The target is signal peptidase I from Streptomyces.

Target sequence: MAETPSRGRSAAGLRPAIAALLGGRLVAVTVRGASMEPAYRDGDRVLVLRRRKALTAGQVVVVERPDGVMRWASPPLPPGSGGTTFRTRQWMIKRVAAAPGDPVPADVLPTWARGTQLRVPPDSLVLLGDNADFSIDSRTVGYFPVARVLGPVLHHRPARQPGPPRA

Starting nanobody sequence: EVQLVESGGGVVQPGGSLRLSCAASGFLVGKKLLYWYRQAAGIERELIARINIFLFINYVDSVKGRFTISRDNSENTMYLQMNSLRAEDTGLYYCAKNKPPTPFRYEFIWGQGTLVTVSS

Modelled complex:
Amino acid sequence: MAETPSRGRSAAGLRPAIAALLGGRLVAVTVRGASMEPAYRDGDRVLVLRRRKALTAGQVVVVERPDGVMRWASPPLPPGSGGTTFRTRQWMIKRVAAAPGDPVPADVLPTWARGTQLRVPPDSLVLLGDNADFSIDSRTVGYFPVARVLGPVLHHRPARQPGPPRA
Amino acid sequence: EVQLVESGGGVVQPGGSLRLSCAASGFLVGKKLLYWYRQAAGIERELIARINIFLFINYVDSVKGRFTISRDNSENTMYLQMNSLRAEDTGLYYCAKNKPPTPFRYEFIWGQGTLVTVSS
Repeated sequence: MAETPSRGRSAAGLRPAIAALLGGRLVAVTVRGASMEPAYRDGDRVLVLRRRKALTAGQVVVVERPDGVMRWASPPLPPGSGGTTFRTRQWMIKRVAAAPGDPVPADVLPTWARGTQLRVPPDSLVLLGDNADFSIDSRTVGYFPVARVLGPVLHHRPARQPGPPRA
Repeated sequence: EVQLVESGGGVVQPGGSLRLSCAASGFLVGKKLLYWYRQAAGIERELIARINIFLFINYVDSVKGRFTISRDNSENTMYLQMNSLRAEDTGLYYCAKNKPPTPFRYEFIWGQGTLVTVSS
């Protein structure tokens, strides 16, 4: 019979205010790997706002995976690229440890990447995985260009509940 | 219990060699990012080398070419081979690993340290 479509729900819960807040720049990404455990687990879903400006320390971002030390296989995605275009690239999830103008964190960057600067250069980021043992990040590859960032994570949906904590 | 125990320190003349060991218990060295630090008197601990599970190795410039980090998974031990030692290498040497991950909390579990003295 008539499965009431989301009409009742859409009219009340998905009003223009929610749509305006989310905008057309949201991308759903599935987390792969263990580099952000325990906060993010393999298979978790995240909503990413496609924004490269005003990134700050503590934010979790999706960034294009390098194919080598400070190397990427393709040019950065142009601003406004369609969703299908971004799916042809390989992405990682990392935390911003330092943004442009922040002090360079001690003992993070490899020596060949650090230079003499005390602050993160313009258009560069220090990105770290929360799970250092399983993370390829700035400890290995040095600075990430801001141009390689897809955007900050706005919402995180775990794929499954963690087991109960043990006493 | 996670523990790290350094050994192999001693007194050596400039130009000499030592091999330090970091014996691990409570975890497998092949599955962790591991570090060597040193501390000279009156100075904060200085990172000198690290090795990750993917075998990426980093050294600070002052030891590059003279020191070699390695590990032996069968003995569950990390090593630091130190060659061409200089007086400035004198200090207390520590191995370390990260504590369980938390956001923005990059804290370590440390060994007790082993003393290296380079003197003529």

All structures and binding effects described here are computed predictions, not measurements.

P101, in the binder's CDR3, rests against target N131. Evaluate P101T: is it predicted to give a better binder, a worse one, or an equivalent?

A worse binder, by prediction, so the starting design remains the parent, the best so far and the basis for the next candidate. No reliable pose emerges for T101. Proline's rigidity may help shape the loop.

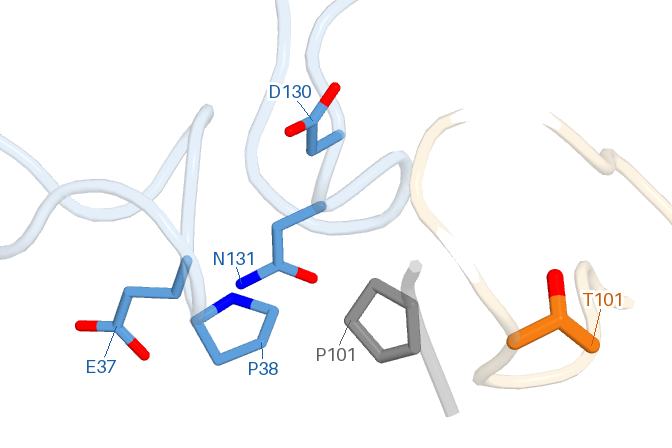
P101T near target E37, P38, D130 and N131, with the old side chain gray, the new one orange and target residues blue. Only one of the repeated predictions is pictured each time, with dashes for its possible hydrogen bonds; the text counts only contacts that most of the models share.

Binder N98, also in CDR3, only grazes target A132. In your opinion, does N98W push the predicted affinity up or down?

Down, and the parent stays. The candidate cannot be placed on the target with confidence, so contacts offer no explanation. Tryptophan may simply be too bulky here.

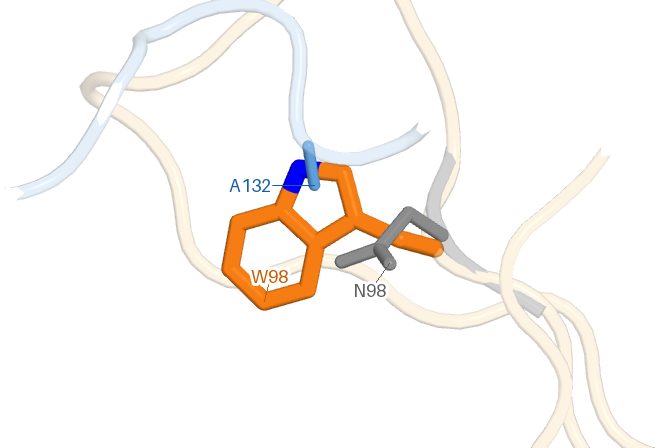
N98W near target A132, with the candidate laid onto the parent's pose.

F104, in the binder's CDR3, lies against target A57, G58 and R95. Following F104L, how does the candidate compare with the parent?

It is predicted to bind better and becomes the parent. L104 keeps the contacts with target G58 and R95 but leaves A57. A smaller, aliphatic side chain may settle more easily against these strand residues than an aromatic ring.

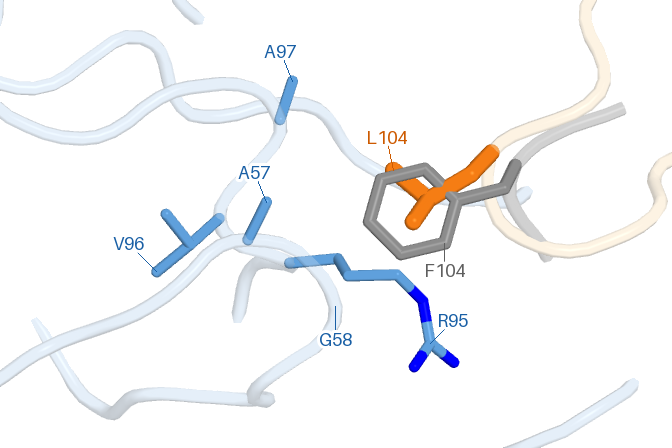
F104L with target A57, G58, R95, V96 and A97.

Binder N58, in CDR2, touches target P110, while F108 in CDR3 has no lasting target contact. How would you rate N58D/F108K: better, worse or equivalent?

A far better binder, by prediction, and both replacements carry forward. D58 still touches target P110 and adds hydrogen bonds to the backbone and side chain of T111. Binder R50 gains a hydrogen bond to the target's L109 backbone, stops packing against R139 and sits near the like charge of R114. The carboxylate plausibly anchors T111 while easing the repulsion between those arginines. K108 makes no steady contact, but this candidate cannot separate the two replacements.

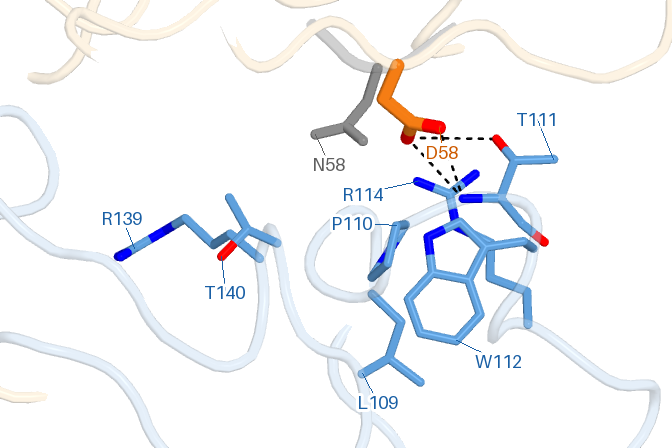
N58D with target L109, P110, T111, W112, R114, R139 and T140.

P103, in the binder's CDR3, sits against target R95 and D130. Would you expect P103A to move affinity up or down?

Down, in the prediction, so proline stays. A103 has no stable contact, binder P101 loses target P38 and N131, and binder L104 trades target R95 for A57. Changes on both sides suggest that this proline positions its neighbours as well as supplying a contact surface.

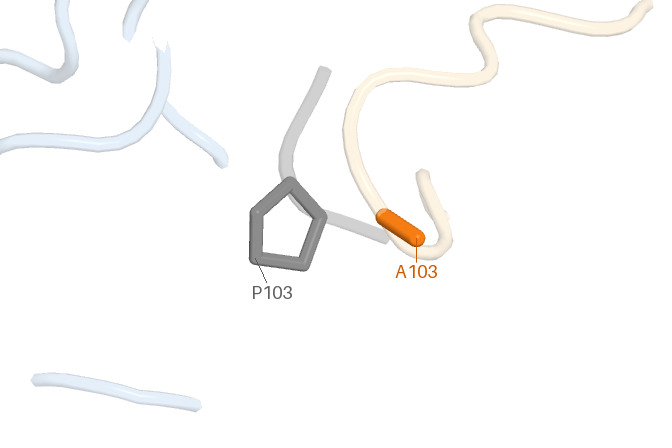
P103A, with the parent laid onto the candidate's pose.

Binder D58 in CDR2 touches target P110 and hydrogen-bonds to T111, and binder Y106 in CDR3 leans on target L128. After D58N/Y106Q, how does binding compare with the parent's?

It is predicted to be far worse, and neither replacement is kept. N58 retains target P110 but loses the T111 bonds, and binder R50 loses its bond to target L109. Q106 leaves target L128 for a hydrogen bond to the A132 backbone. Reversing the aspartate undoes the bonds that came with it, which suggests its charge matters, though losing the tyrosine may share the blame.

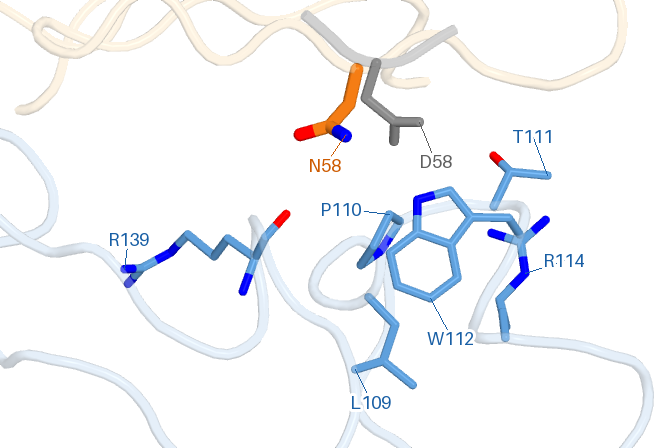
D58N with target L109, P110, T111, W112, R114 and R139.

L33, in the binder's CDR1, hydrogen-bonds through its backbone to target D133. Evaluate L33M: better binder, worse binder, or equivalent?

Worse, as computed, so leucine stays. M33 keeps the backbone bond and reaches target R139, while binder N98 gains a hydrogen bond to target D133. These added contacts do not explain the decline, although holding a flexible methionine in place may carry a cost.

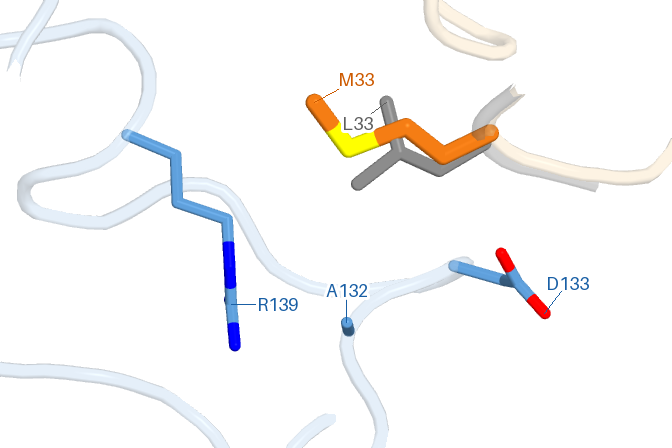
L33M with target A132, D133 and R139.

Binder D58 lies against target P110 and bonds to both the backbone and side chain of T111. What is your view: does D58E send the predicted affinity up or down?

Down, leaving the parent unchanged. E58 still touches target P110, but the T111 bonds disappear, as does the bond from binder R50 to target L109. Glutamate has the same charge and is one carbon longer, so the site appears to need the carboxylate at aspartate's exact reach.

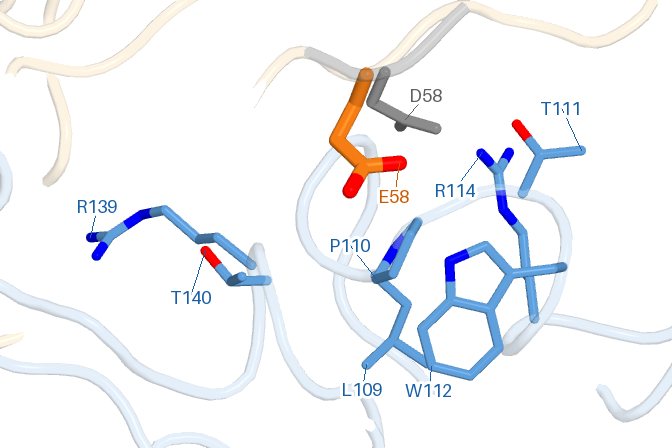
D58E with target L109, P110, T111, W112, R114, R139 and T140.

In the current parent, P101 of CDR3 meets target P38, D130 and N131. Following P101L, how does the candidate compare?

It is modelled as binding worse and is set aside. L101 touches only target P38, and binder L104 loses target G58. Since both threonine and leucine fall short here, the likely requirement is proline's compact ring and constrained backbone, which hydrophobicity alone cannot replace.

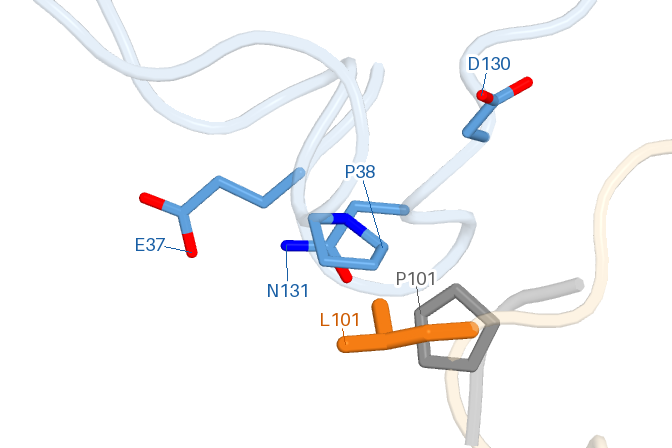
P101L with target E37, P38, D130 and N131.

The backbone of binder L33 bonds to target D133, while binder D58 engages target P110 and T111. Is L33Q/D58N, spanning CDR1 and CDR2, better, worse or equivalent?

Far worse in predicted binding, and the parent stands. Q33 keeps the backbone bond and also presses against target D133. N58 again loses the bonds to target T111, and binder R50 its bond to target L109. That recurring loss makes position 58 the likelier cause, but a cost from Q33 cannot be excluded.

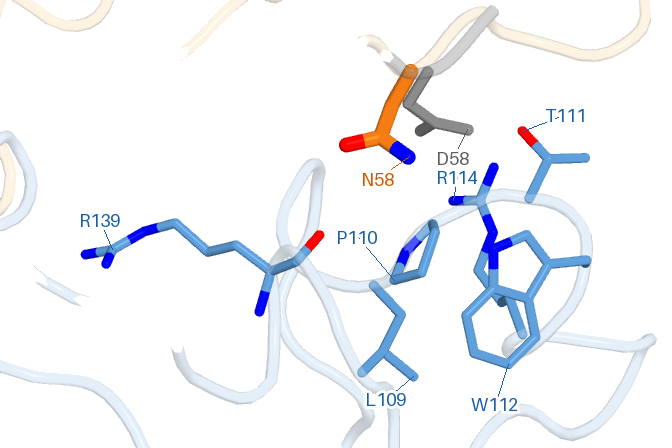
D58N among target L109, P110, T111, W112, R114 and R139.

Binder D58 in CDR2 contacts target P110 and T111, and binder P103 in CDR3 contacts target R95 and D130. Which way do you think D58H/P103D pushes affinity?

Down by a large margin, according to the prediction, so both are dropped. H58 rests on target P110 and T111 without hydrogen bonds, and binder Y59 loses its backbone bond to T111 too. D103 finds no steady partner, although its charge might seem to suit target R95. Two separate patches are disturbed, and both may contribute.

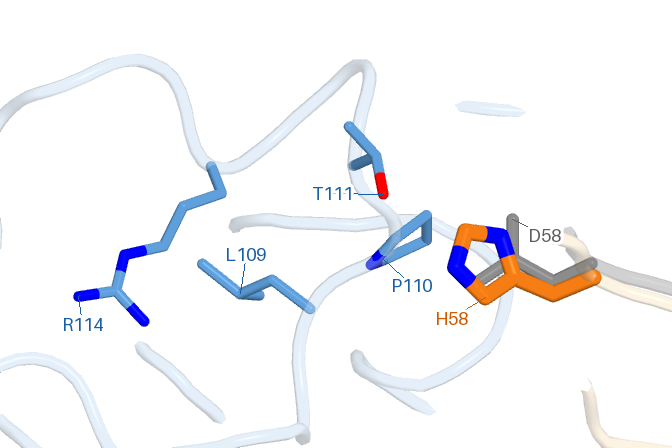
D58H with target L109, P110, T111 and R114.

Y106, in the binder's CDR3, lies against L128 on a target strand. With Y106I in place, how does the candidate compare with the parent?

It is predicted to bind worse, so tyrosine stays. I106 only brushes target V108, L128 and R139. Isoleucine is hydrophobic, but its short, branched side chain probably cannot cover the surface that the tyrosine ring reaches.

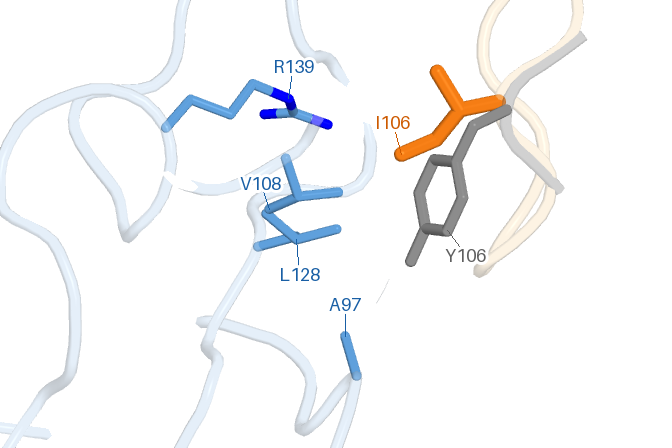
Y106I with target A97, V108, L128 and R139.

Binder K32, in CDR1, touches target D133 and forms a salt bridge with it, while binder Y106 contacts target L128. Evaluate K32R/Y106Q: better, worse or equivalent?

A worse binder, as modelled, and the parent is retained. R32 preserves the salt bridge, while Q106 moves from target L128 to A132, touching it and bonding to its backbone. Binder Y37 and R50 lose hydrogen bonds to target D107 and L109, respectively. The missing aromatic ring is a plausible cause, though neither replacement is tested alone.

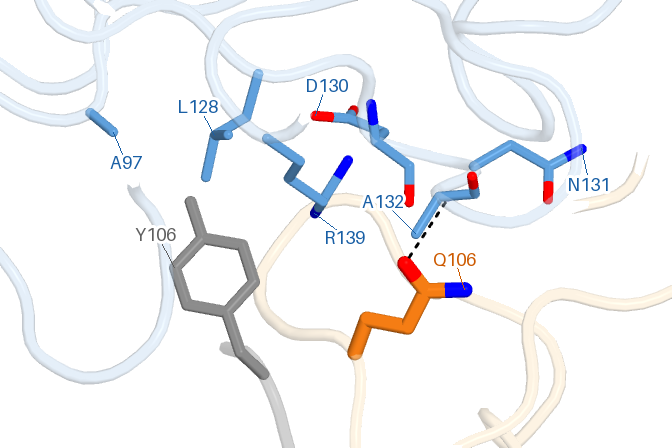
Y106Q with target A97, L128, D130, N131, A132 and R139.

In the binder's CDR2, R50 hydrogen-bonds to the backbone of target D107, V108, L109 and R139, close to the positive R114, and binder F56 rests on target T140. Would you say R50H/F56N raises or lowers affinity?

It sharply lowers the predicted affinity and is discarded. There is no trustworthy pose from which to read new contacts. Histidine probably lacks the reach and hydrogen-bond donors to replace arginine, and asparagine removes a hydrophobic ring, but their shares in the loss are unknown.

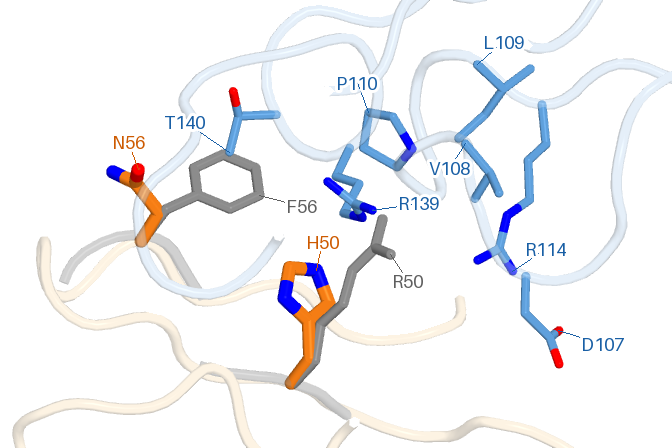
R50H/F56N laid onto the parent's pose, with target D107, V108, L109, P110, R114, R139 and T140.

T102 sits between the prolines of the binder's CDR3 and makes no persistent target contact. Following T102G, how does binding compare with the parent's?

It is predicted to be better, and this candidate becomes the parent. G102 forms a backbone-to-backbone hydrogen bond with target D130, and binder Y106 gains target P105 and V108. Binder P101 gives up target P38 and D130, and binder L104 loses target G58. Glycine may permit a turn that threonine resists, bringing the main chain within bonding distance.

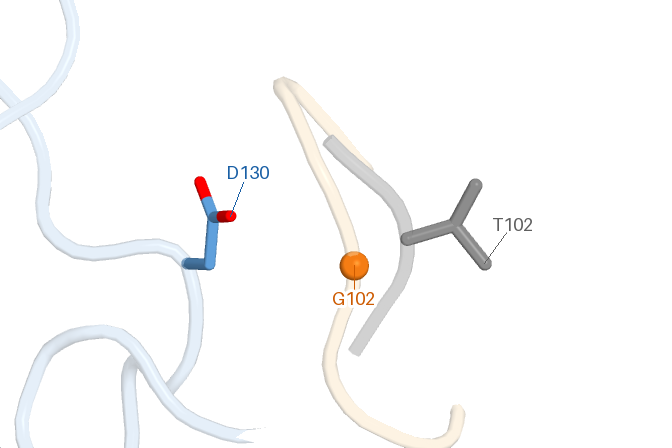
T102G with target D130.

Next to that glycine, binder P101 now touches only target N131. How do you judge P101Q: better binder, worse binder, or equivalent?

Worse, by prediction, so proline is kept. Q101 holds no steady contact with the target. As with threonine and leucine, the result suggests that the loop benefits from proline's shape, even with a more flexible neighbour.

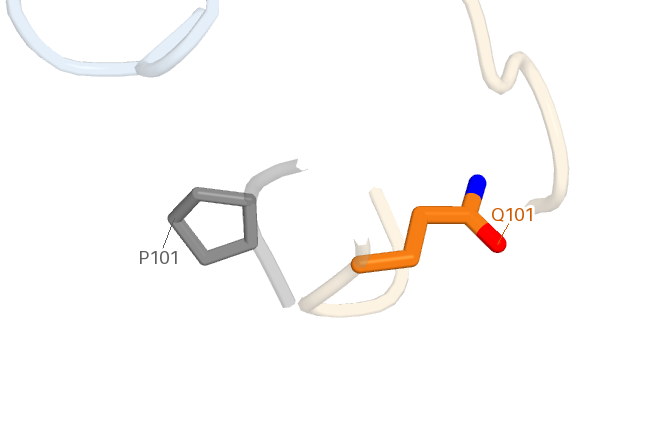
P101Q, with the parent laid onto the candidate's pose.

K32, in the binder's CDR1, lies against target D133 and pairs with its charge. I'd welcome your opinion: does K32N push the predicted affinity up or down?

Neither direction, it seems, and the parent keeps its lysine. N32 still touches target D133 but forms no salt bridge. The charge pair may add little net benefit, as often happens when water competes for both partners.

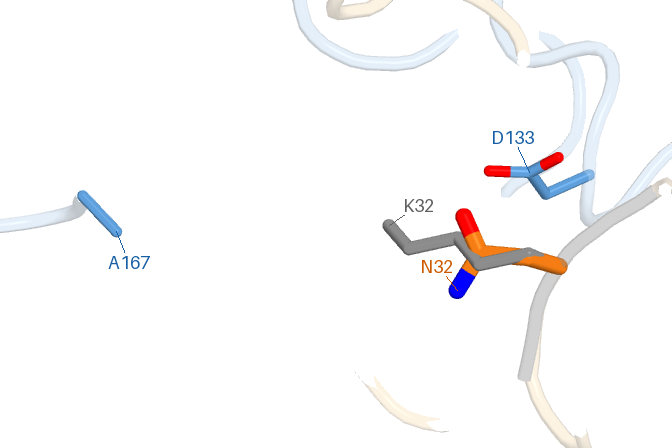
K32N with target D133 and A167.

In the binder's CDR3, P103 touches target R95 and D130, while binder Y106 touches target P105, V108 and L128. After P103T/Y106W, how does the candidate compare with the parent?

It is expected to bind worse and is not adopted. W106 spreads across target R95, A97, L128, G129 and D130 and bonds to the G129 backbone. However, T103 has no stable contact, binder G102 loses its bond to target D130, and binder L104 leaves target R95 and A97. The missing proline, the larger ring or both may unseat the loop.

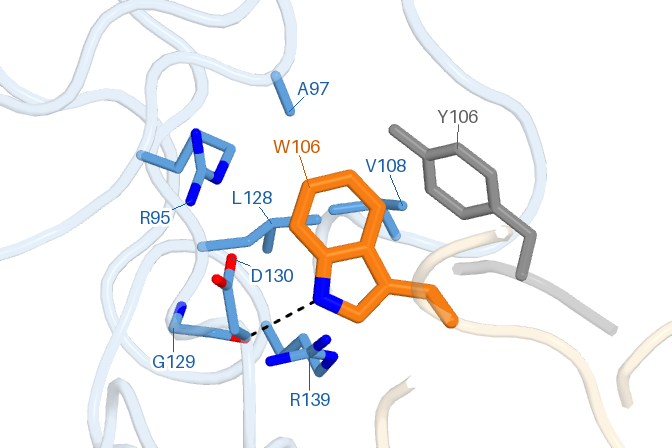
Y106W with target R95, A97, V108, L128, G129, D130 and R139.

Which design comes out best overall?

It is the one carrying N58D/T102G/F104L/F108K, which has a confidently modelled interface and is predicted to bind far better than the start.

Final nanobody sequence: EVQLVESGGGVVQPGGSLRLSCAASGFLVGKKLLYWYRQAAGIERELIARINIFLFIDYVDSVKGRFTISRDNSENTMYLQMNSLRAEDTGLYYCAKNKPPGPLRYEKIWGQGTLVTVSS

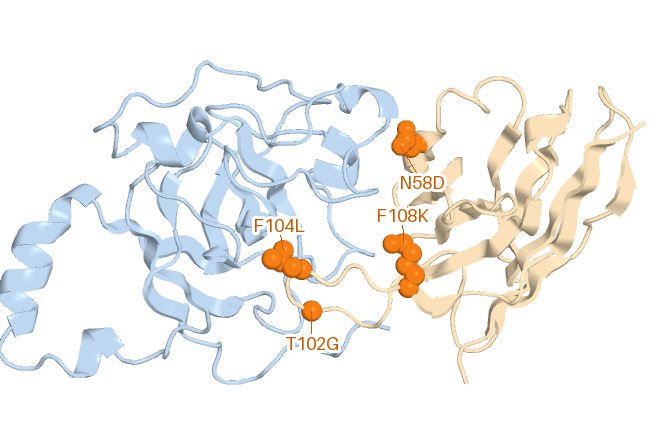
The whole final complex, with the target pale blue, the binder pale orange and the side chains that differ from the start as orange spheres.

What does this target want from a binder?

In CDR2, the predictions favor aspartate at 58 to hydrogen-bond with target T111, alongside an arginine at 50 that bonds to the target backbone at D107, V108, L109 and R139. Asparagine, glutamate and histidine at 58 all lack those T111 bonds. Binder I53, F54 and F56 cover target F134, I136 and T140, and framework Y37 and L47 meet target D107, though their individual contributions are untested.

In CDR3, the predictions favor proline, glycine and proline at 101 to 103, which appear to fit the loop against target D130 and N131. Leucine is preferred to phenylalanine at 104, beside target R95, and tyrosine fares best at 106, against target L128. In CDR1, leucine is favored at 33, while lysine and asparagine serve about equally at 32. Binder K108 has no demonstrated role of its own.

The predictions argue against replacing either CDR3 proline, lengthening or neutralizing D58, or shrinking Y106. They also caution against choosing a side chain just because it touches more of the target: the candidates with M33 and W106 gain contacts at those positions and still fall behind their parents.